# Editing an antibody against a nuclear transport factor 2 family protein

The target is a nuclear transport factor 2 family protein from Hydrogenophaga.

Target sequence: MTPLEHARELIERFIRAVNNGDADAAQRCLTPDVQLVFPGPTRFQRVADFLALSGPRYQRVAYTYGAMELAQSHQGHTVVFAQGTVSGVFANDQAFDGVRYIDRFDIDNGLIASKEVWSDMADRMRRLGV

Starting antibody Fv, numbered sequentially along each chain: VH: QITLKESGPTLVKPTQTLTLTCTFSGFSLDKYYTGVSWIRQPPGKALEWLASIQRKDKKVYNPSLKSRLTVTKDTSKNQVVLTMTNMDPVDTATYYCARGEQFTPDYWGQGTLVTVSS VL: DIQMTQSPSSLSTSVGDRVTITCRASQDVLIGLAWYQQKPGKAPKLLIYDASNLESGVASRFSGSGSGTDFTFTISSLQPEDVATYFCQQAYRKHLTFGQGTKLEIK

In silico complex, binder last:
């Protein structure tokens, strides 16, 4: 398996666990000192804390990754940029589609050491009154 | 590890109320995106979703059957209970409970056949 | 509510053949579609979620594709144990709806 194939498998496993509300499975994909950074910025080390904040927002959320690009940081860490769209249904029953995002993942020894998110979600929520 | 099992009567007379219990293990209804759904299947026919219950007692019912259905949960017993009033022979079916994440039932009980006849 | 229509309603084919089943949604469901296998006397088993993702432990000969309103389920090489009824299900909206099923038999 190529480095990108390994990283993709890890990232997809992490995302599925988060989307299914399985905080423990998601946490096992992360280093102990991980930083999960969301727009704002809002920072978490525990997936359970992120789900407590984000979970009330949605009835359904689904990510579609269009491309992943392998890179290397200035410090020599493996980096993956993943871009795609988010679709789903907000808690108030409004559907949404085509919310753009790009994530940066830093990979350390087969685990996610950081994830940083840029997305249109805040703008979409503001426009819809959510 | 995740299991669900349906229990309740297998024979019901027309007009009676059906009460079914789903006993589950290996997951919690306190997690986001997770719920228990009741789905039935008349012999040889398509699956029909009846109701779902999620965290904070959020309930969703099939609109065509809503007046006859009540779903509740008992978190201390890991149970979900379905009540369906005014049973009729056309309601004869296998009744399943299933865990669902994001509207996708992924773990199903074995089902219980409920026959409605005089 | 979103109606799901499968085609064909039944199919008889040979071991080793490629099997294709289609599912059409009455409204755009994006990628929110699942496929199930149900053998006689048993509960449905989830095979594919989000249109194309293989559930853990499911054989690689099963696959799904599509988005929006038109979806395809494929068995690349039919095996004897694949005799079953197959259902699609929209997983986009909270009112779950299922296709009427496709009965698959070996000739």
């Amino acid at each position: 398996m190529t480095p990108l194939e390994h990283a993709r498998e890890l990232i997809e496993r992490f995302i599925r666990a988060v989307n299914n509300g399985d905080a423990d499975a998601a946490q096992r994909c992360l280093t102990p000192d991980v930083q999960l950074v969301f727009p704002g910025p809002t920072r978490f080390q525990r997936v359970a804390d992120f789900l407590a904040l984000s979970g009330p927002r949605y009835q359904r959320v689904a990510y579609t990754y269009g491309a992943m690009e392998l890179a290397q940081s200035h410090q020599g860490h493996t980096v993956v940029f993943a871009q795609g769209t988010v679709s789903g249904v907000f808690a108030n029953d409004q559907a949404f589609d085509g919310v753009r995002y790009i994530d940066r993942f830093d990979i350390d020894n087969g685990l996610i050491a950081s994830k940083e998110v840029w997305s249109d979600m805040a703008d979409r929520m503001r426009r819809l009154g959510v | 590890q995740i299991t669900l099992k349906e229990s309740g009567p297998t024979l019901v007379k027309p007009t009676q109320t059906l009460t079914l219990t789903c006993t589950f293990s290996g997951f919690s209804l306190d997690k986001y995106y997770t719920g228990v759904s009741w789905i039935r299947q008349p012999p040889g026919k398509a699956l029909e979703w009846l109701a779902s219950i999620q965290r904070k007692d959020k309930k969703v019912y099939n609109p065509s059957l809503k007046s006859r259905l009540t779903v509740t949960k008992d978190t201390s017993k890991n149970q979900v209970v379905l009540t369906m009033t005014n049973m009729d022979p056309v309601d004869t079916a296998t009744y399943y409970c299933a865990r669902g994440e994001q509207f996708t039932p992924d773990y199903w009980g074995q089902g219980t056949l409920v026959t409605v006849s005089s | 509510d979103i109606q799901m229509t499968q085609s064909p309603s039944s199919l008889s084919t040979s071991v080793g053949d490629r099997v294709t089943i289609t599912c059409r949604a009455s409204q755009d469901v994006l990628i929110g579609l699942a496929w199930y296998q149900q053998k006689p006397g048993k509960a449905p088993k989830l095979l594919i979620y989000d249109a194309s993702n293989l559930e853990s432990g499911v054989a690689s000969r099963f696959s799904g594709s599509g988005s929006g309103t038109d979806f395809t389920f494929t068995i690349s090489s039919l095996q004897p144990e694949d005799v079953a009824t197959y259902f699609c299900q929209q997983a986009y909206r909270k009112h779950l709806t299922f296709g009427q099923g496709t009965k698959l038999e070996i000739k």

Every structure and binding effect described here is a computational prediction, not a measurement.

## Step 1: light-chain R93→I

Light-chain R93→I gives a far poorer predicted binder than the starting design. The arginine, in CDR-L3, hydrogen-bonds to the backbone of target D93, and with isoleucine the antibody cannot be placed reliably on the target. A hydrocarbon side chain cannot donate that bond, which may explain the loss. The start remains the running best.

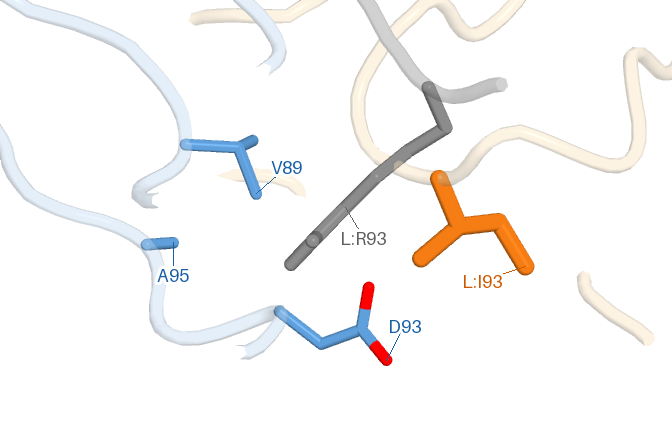
Light-chain R93→I beside target V89, D93 and A95, with the old side chain in gray, the new one in orange and target residues in blue. Only one of the repeated predictions is pictured each time, with dashes for its possible hydrogen bonds; the text follows the consensus of the predictions, so the two can differ.

## Step 2: heavy-chain K58→N

With heavy-chain K58→N, computed binding goes down sharply. This CDR-H2 lysine has no lasting contact with the target, yet the shorter, neutral asparagine leaves the model without a trustworthy binding arrangement. The contacts do not explain this result. The lysine stays.

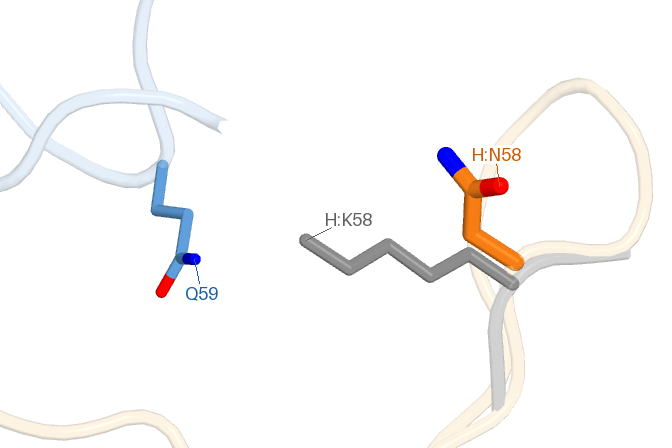
Heavy-chain K58→N, shown with target Q59.

## Step 3: heavy-chain F103→V

Heavy-chain F103→V is strongly disfavored by the calculation. The phenylalanine in CDR-H3 rests against target Q59 and R60, while the valine variant yields no dependable complex. An aromatic ring offers a broad face to such long side chains, and valine is probably too short to replace it. The edit is dropped.

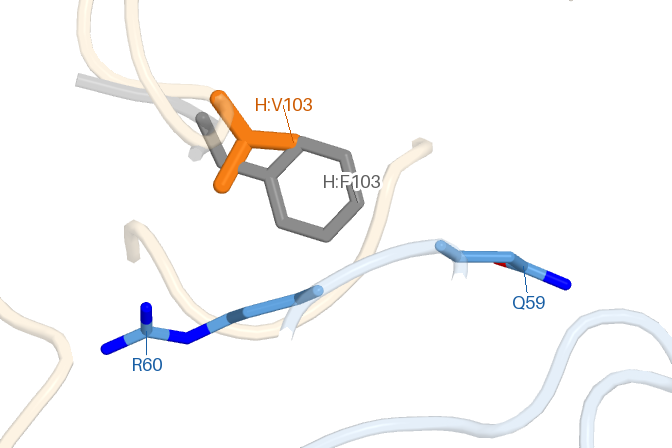
Heavy-chain F103→V next to target Q59 and R60.

## Step 4: heavy-chain T34→Q

The modelled interface improves with heavy-chain T34→Q. Threonine at this CDR-H1 position only grazes target N20. Glutamine lies against target G21 and hydrogen-bonds to its backbone and to target D22, suggesting that the longer side chain brings a polar group within reach of this loop.

Nearby, heavy-chain R99 gains a salt bridge to target D22, and heavy-chain Y33 trades target Y58 for G21 and L51. Heavy-chain E101 loses its hydrogen bond to target N20, and heavy-chain Q102 its packing against target V61. The edit is carried forward in the new running best.

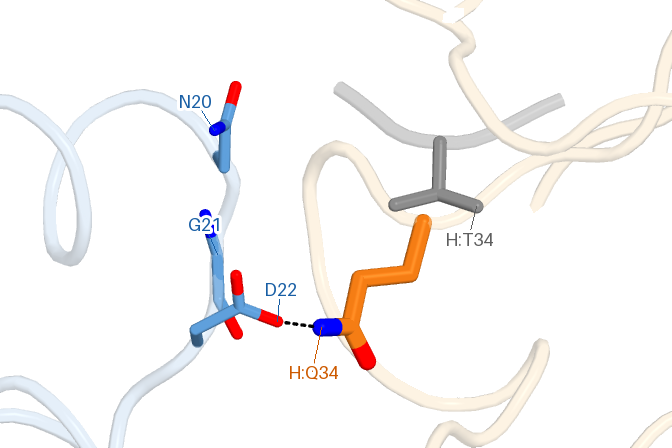
Heavy-chain T34→Q with target N20, G21 and D22.

## Step 5: light-chain I31→S

Predicted affinity decreases steeply with light-chain I31→S. In the running best, this CDR-L1 isoleucine sits against target A62. With serine, no convincing placement of the antibody emerges. A small polar group likely cannot stand in for the isoleucine's nonpolar bulk, and the edit is left behind.

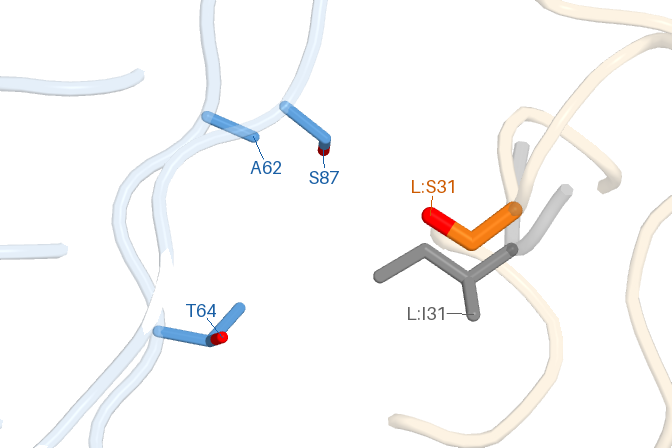
Light-chain I31→S near target A62, T64 and S87.

## Step 6: light-chain Y92→L

Light-chain Y92→L makes a better predicted binder. The CDR-L3 tyrosine touches target V89 and A95, whereas leucine keeps only V89. Elsewhere, heavy-chain Q34 gains a hydrogen bond to the backbone of target N20 and stops leaning on G21. Heavy-chain Q102 settles against target R60, and heavy-chain D106 loses a hydrogen bond to target N20.

Leucine is a natural nonpolar partner for valine, although the benefit could also come from those heavy-chain adjustments. The running best now carries this edit along with heavy-chain T34→Q.

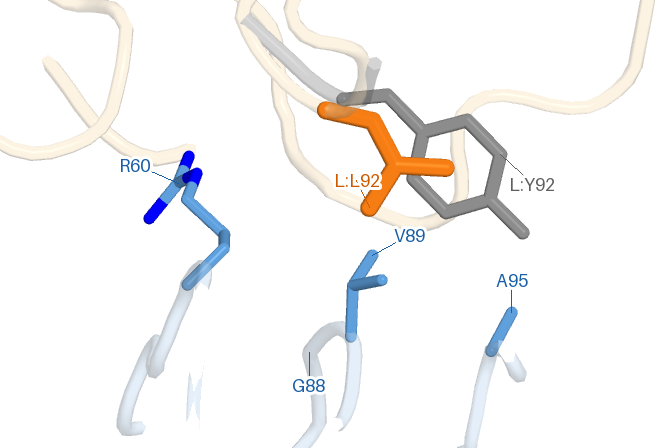
Light-chain Y92→L among target R60, G88, V89 and A95.

## Step 7: heavy-chain R99→A

The modelled interface deteriorates severely with heavy-chain R99→A. The CDR-H3 arginine forms a salt bridge with target D22, while alanine makes no consistent contact. The antibody also shifts, and heavy-chain Y32 comes away from target L51, A52 and G55. The arginine may therefore help position the heavy chain as well as pair a charge. It is retained.

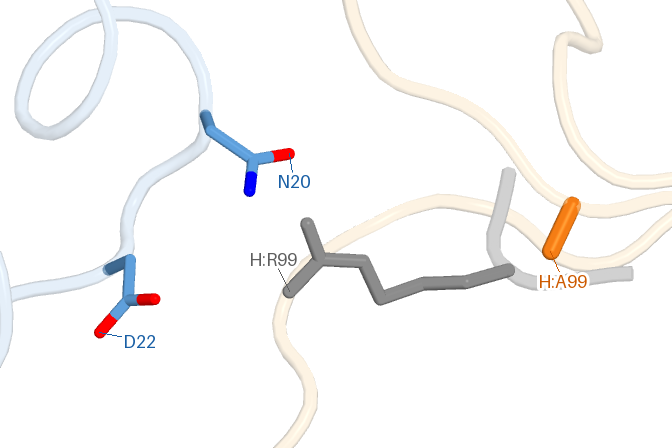
Heavy-chain R99→A beside target N20 and D22.

## Step 8: heavy-chain Y33→H

Heavy-chain Y33→H leaves computed binding about level. The CDR-H1 tyrosine contacts target N19, N20, G21 and L51, and histidine preserves all but L51. A smaller ring apparently covers the part of this surface that matters. With no clear gain, the running best keeps tyrosine.

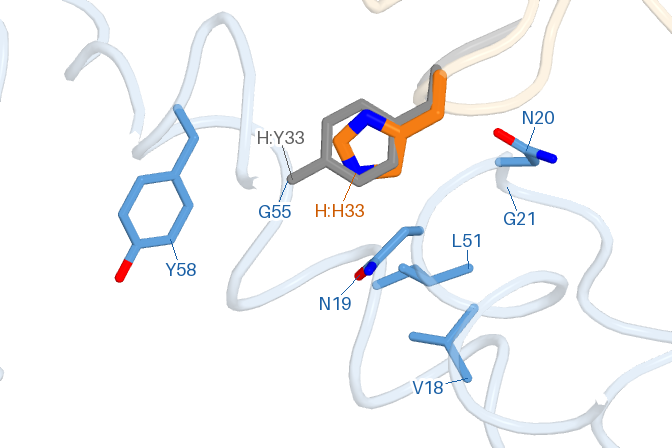
Heavy-chain Y33→H with surrounding target residues, including N19, N20, G21 and L51.

## Step 9: light-chain Y49→A

Light-chain Y49→A is disfavored by the calculation. This framework tyrosine lies against target R16, a contact alanine does not maintain. Aromatic rings pair well with arginine's flat, charged end, so removing the ring plausibly contributes to the decline.

Further away, heavy-chain Q34 loses its hydrogen bonds to target G21 and D22, and heavy-chain R99 its salt bridge to D22, while heavy-chain Y33 picks up target V61. The edit is not kept.

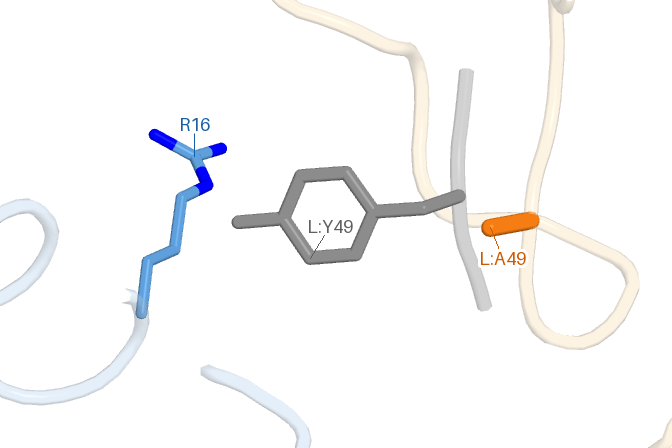
Light-chain Y49→A next to target R16.

## Step 10: heavy-chain R99→S

With heavy-chain R99→S, the antibody is a much poorer predicted binder. The charge that paired with target D22 is gone, and the model cannot settle on a credible complex. Serine, like alanine, is short and neutral, so polarity alone seems no substitute for arginine's length and charge. The running best is unchanged.

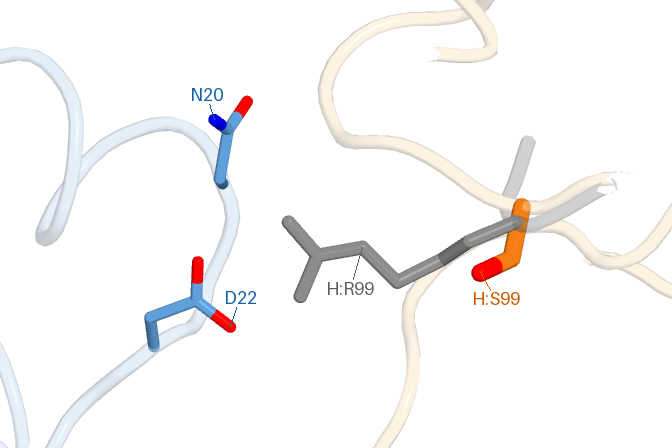
Heavy-chain R99→S, laid onto the earlier design's pose, with target N20 and D22.

## Step 11: light-chain A91→Y

Computed binding goes down a long way with light-chain A91→Y. This CDR-L3 alanine hydrogen-bonds to target R60 through its own backbone, and the tyrosine variant has no well-defined position on the target. Tyrosine has the same backbone atoms to offer, so the likelier trouble is its bulk crowding the site. Alanine stays.

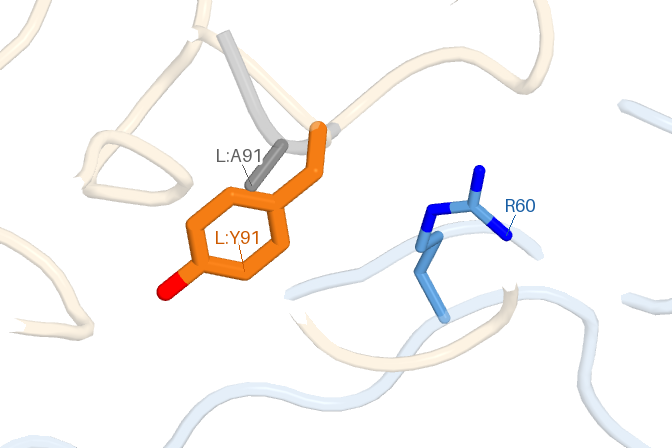
Light-chain A91→Y beside target R60.

## Step 12: heavy-chain F103→Y

Predicted affinity is essentially unchanged by heavy-chain F103→Y. Phenylalanine rests on target Q59 and R60, while tyrosine keeps the R60 packing and hydrogen-bonds to Q59. Heavy-chain Q34 regains its packing with target G21, heavy-chain D106 bonds to target N20, and light-chain D50 bonds to the backbone of target Y63. Heavy-chain E101 loses touch with target N20.

The added hydrogen bonds bring no net advantage, and phenylalanine remains. Set beside the valine result, this suggests that the ring is what counts here.

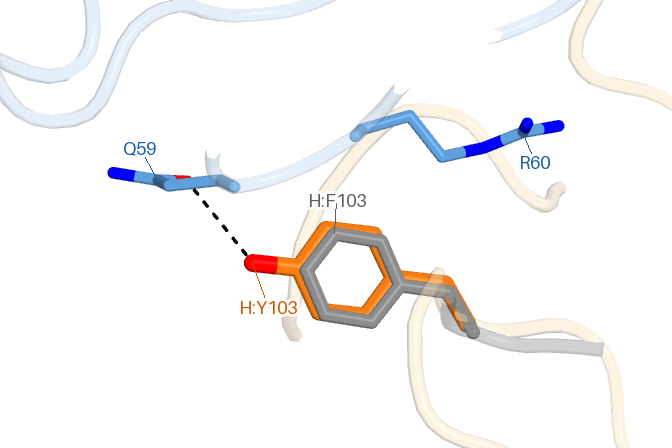
Heavy-chain F103→Y with target Q59 and R60.

## Step 13: heavy-chain Y33→S

With heavy-chain Y33→S, the modelled interface deteriorates. Serine holds none of the tyrosine's contacts with target N19, N20, G21 and L51. Neighboring heavy-chain Y32 gains target G21 but gives up G55 and P56, and heavy-chain Q34 loses its bond to the backbone of target N20. Since histidine is tolerated, the position seems to need a ring's bulk more than a hydroxyl. The edit is discarded.

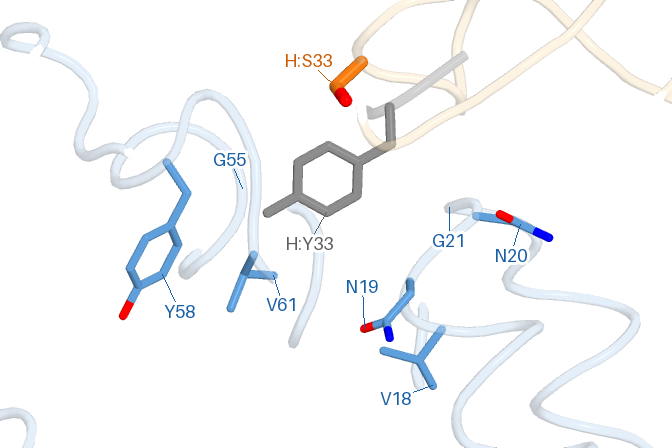
Heavy-chain Y33→S amid target residues including N19, N20, G21 and G55.

## Step 14: light-chain I31→G

Light-chain I31→G is heavily disfavored by the calculation. Glycine has no side chain to replace the isoleucine's contact with target A62. As in step 9, heavy-chain Q34 and R99 lose their links to the target's G21–D22 loop, while heavy-chain Y33 gains target V61. Both glycine and serine remove nonpolar bulk, which may support CDR-L1 as well as touch the target. Isoleucine is retained.

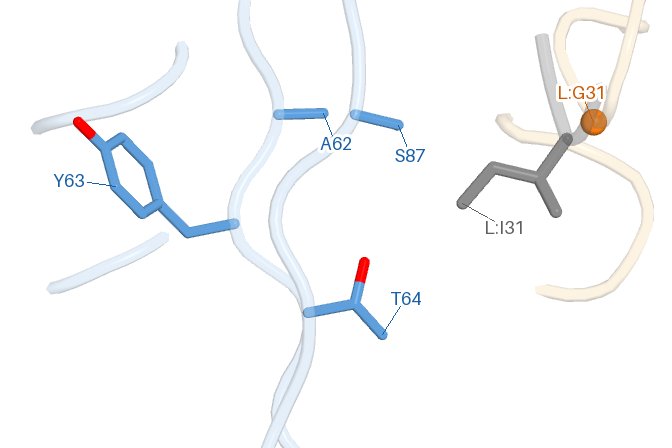
Light-chain I31→G near target A62, Y63, T64 and S87.

## Step 15: heavy-chain E101→V

Predicted affinity increases with heavy-chain E101→V. Both residues at this CDR-H3 position sit against target N20. The glutamate makes no hydrogen bond or salt bridge to the target in the running best, so valine may supply the packing without the cost of partly burying a charge.

Heavy-chain Y33 exchanges target G21 for V61, and heavy-chain Q34 loses its hydrogen bonds to target G21 and D22. Those bonds also vanish in steps 9 and 14, so their loss alone is a poor guide to the outcome. The edit joins the running best.

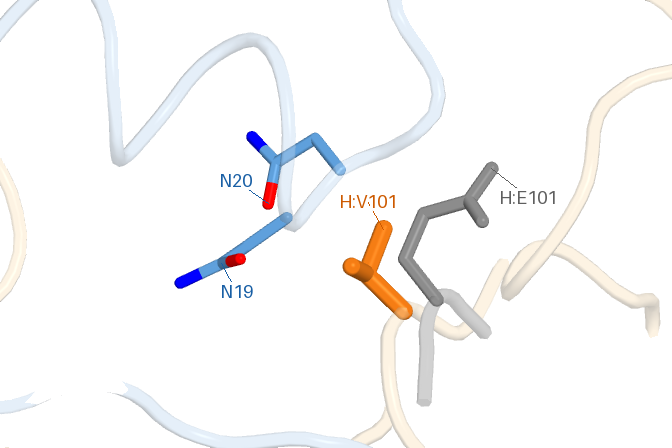
Heavy-chain E101→V beside target N19 and N20.

## Step 16: heavy-chain Y32→F

Heavy-chain Y32→F gives a comparable predicted binder. The CDR-H1 tyrosine covers target L51, A52, G55 and P56, and phenylalanine retains all except A52. This helical patch is largely nonpolar, so the ring probably does the work with little help from the hydroxyl. The running best keeps tyrosine.

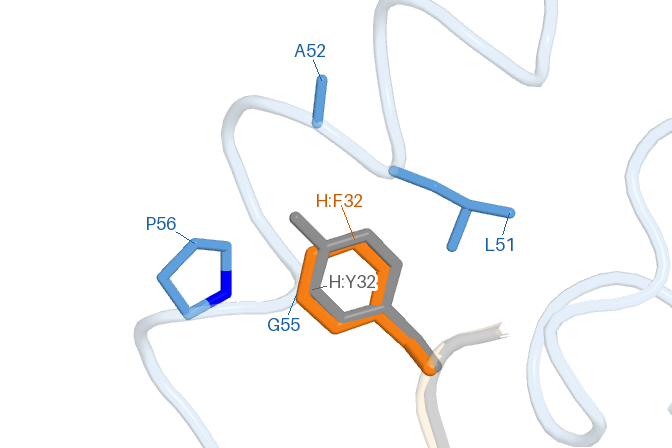
Heavy-chain Y32→F against target L51, A52, G55 and P56.

## Heavy-chain T34→Q/E101→V with light-chain Y92→L

The best design of the series combines heavy-chain T34→Q/E101→V with light-chain Y92→L. It is a far better predicted binder than the start, and its interface is modelled with confidence.

Final sequence: VH: QITLKESGPTLVKPTQTLTLTCTFSGFSLDKYYQGVSWIRQPPGKALEWLASIQRKDKKVYNPSLKSRLTVTKDTSKNQVVLTMTNMDPVDTATYYCARGVQFTPDYWGQGTLVTVSS VL: DIQMTQSPSSLSTSVGDRVTITCRASQDVLIGLAWYQQKPGKAPKLLIYDASNLESGVASRFSGSGSGTDFTFTISSLQPEDVATYFCQQALRKHLTFGQGTKLEIK

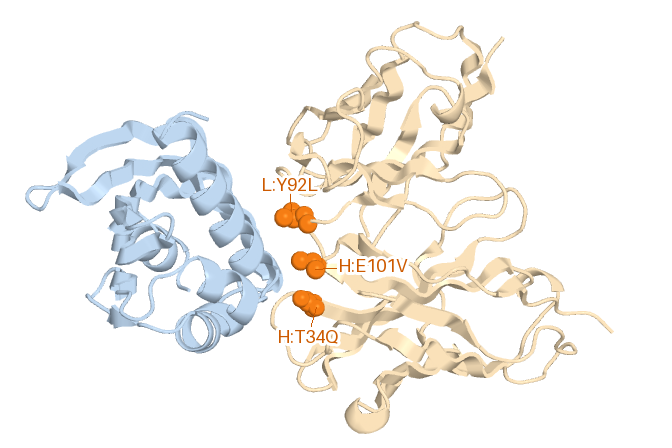
The whole final complex, with the target in pale blue, the antibody in pale orange and side chains that differ from the start as orange spheres.

## What this target wants from a binder

The predictions favor rings at the main packing positions: heavy-chain Y32 on the target's L51–P56 patch, heavy-chain Y33 by target N19 and V61, heavy-chain F103 on target Q59 and R60, and light-chain Y49 on target R16. The ring-for-ring edits tried make little difference. Aliphatic side chains are favored at light-chain L92, against target V89, at heavy-chain V101, against target N20, and at light-chain I31.

Among polar residues, the calculation favors glutamine at heavy-chain 34, reaching the backbone of target N20, and arginine at light-chain 93, which ends with both a hydrogen bond and a salt bridge to target D93. The final model also bonds heavy-chain Q102 to the backbone of target N19 and V61, and pairs light-chain D50 and E55 with target R60 and R16 respectively, though no edit tests these positions.

The predictions argue against replacing the rings or light-chain I31 with small residues, and against putting a bulky ring at light-chain A91. They also favor keeping heavy-chain K58 and R99. Like light-chain I31, these are absent from the final model's direct contacts, yet editing them in earlier designs sharply lowers predicted affinity.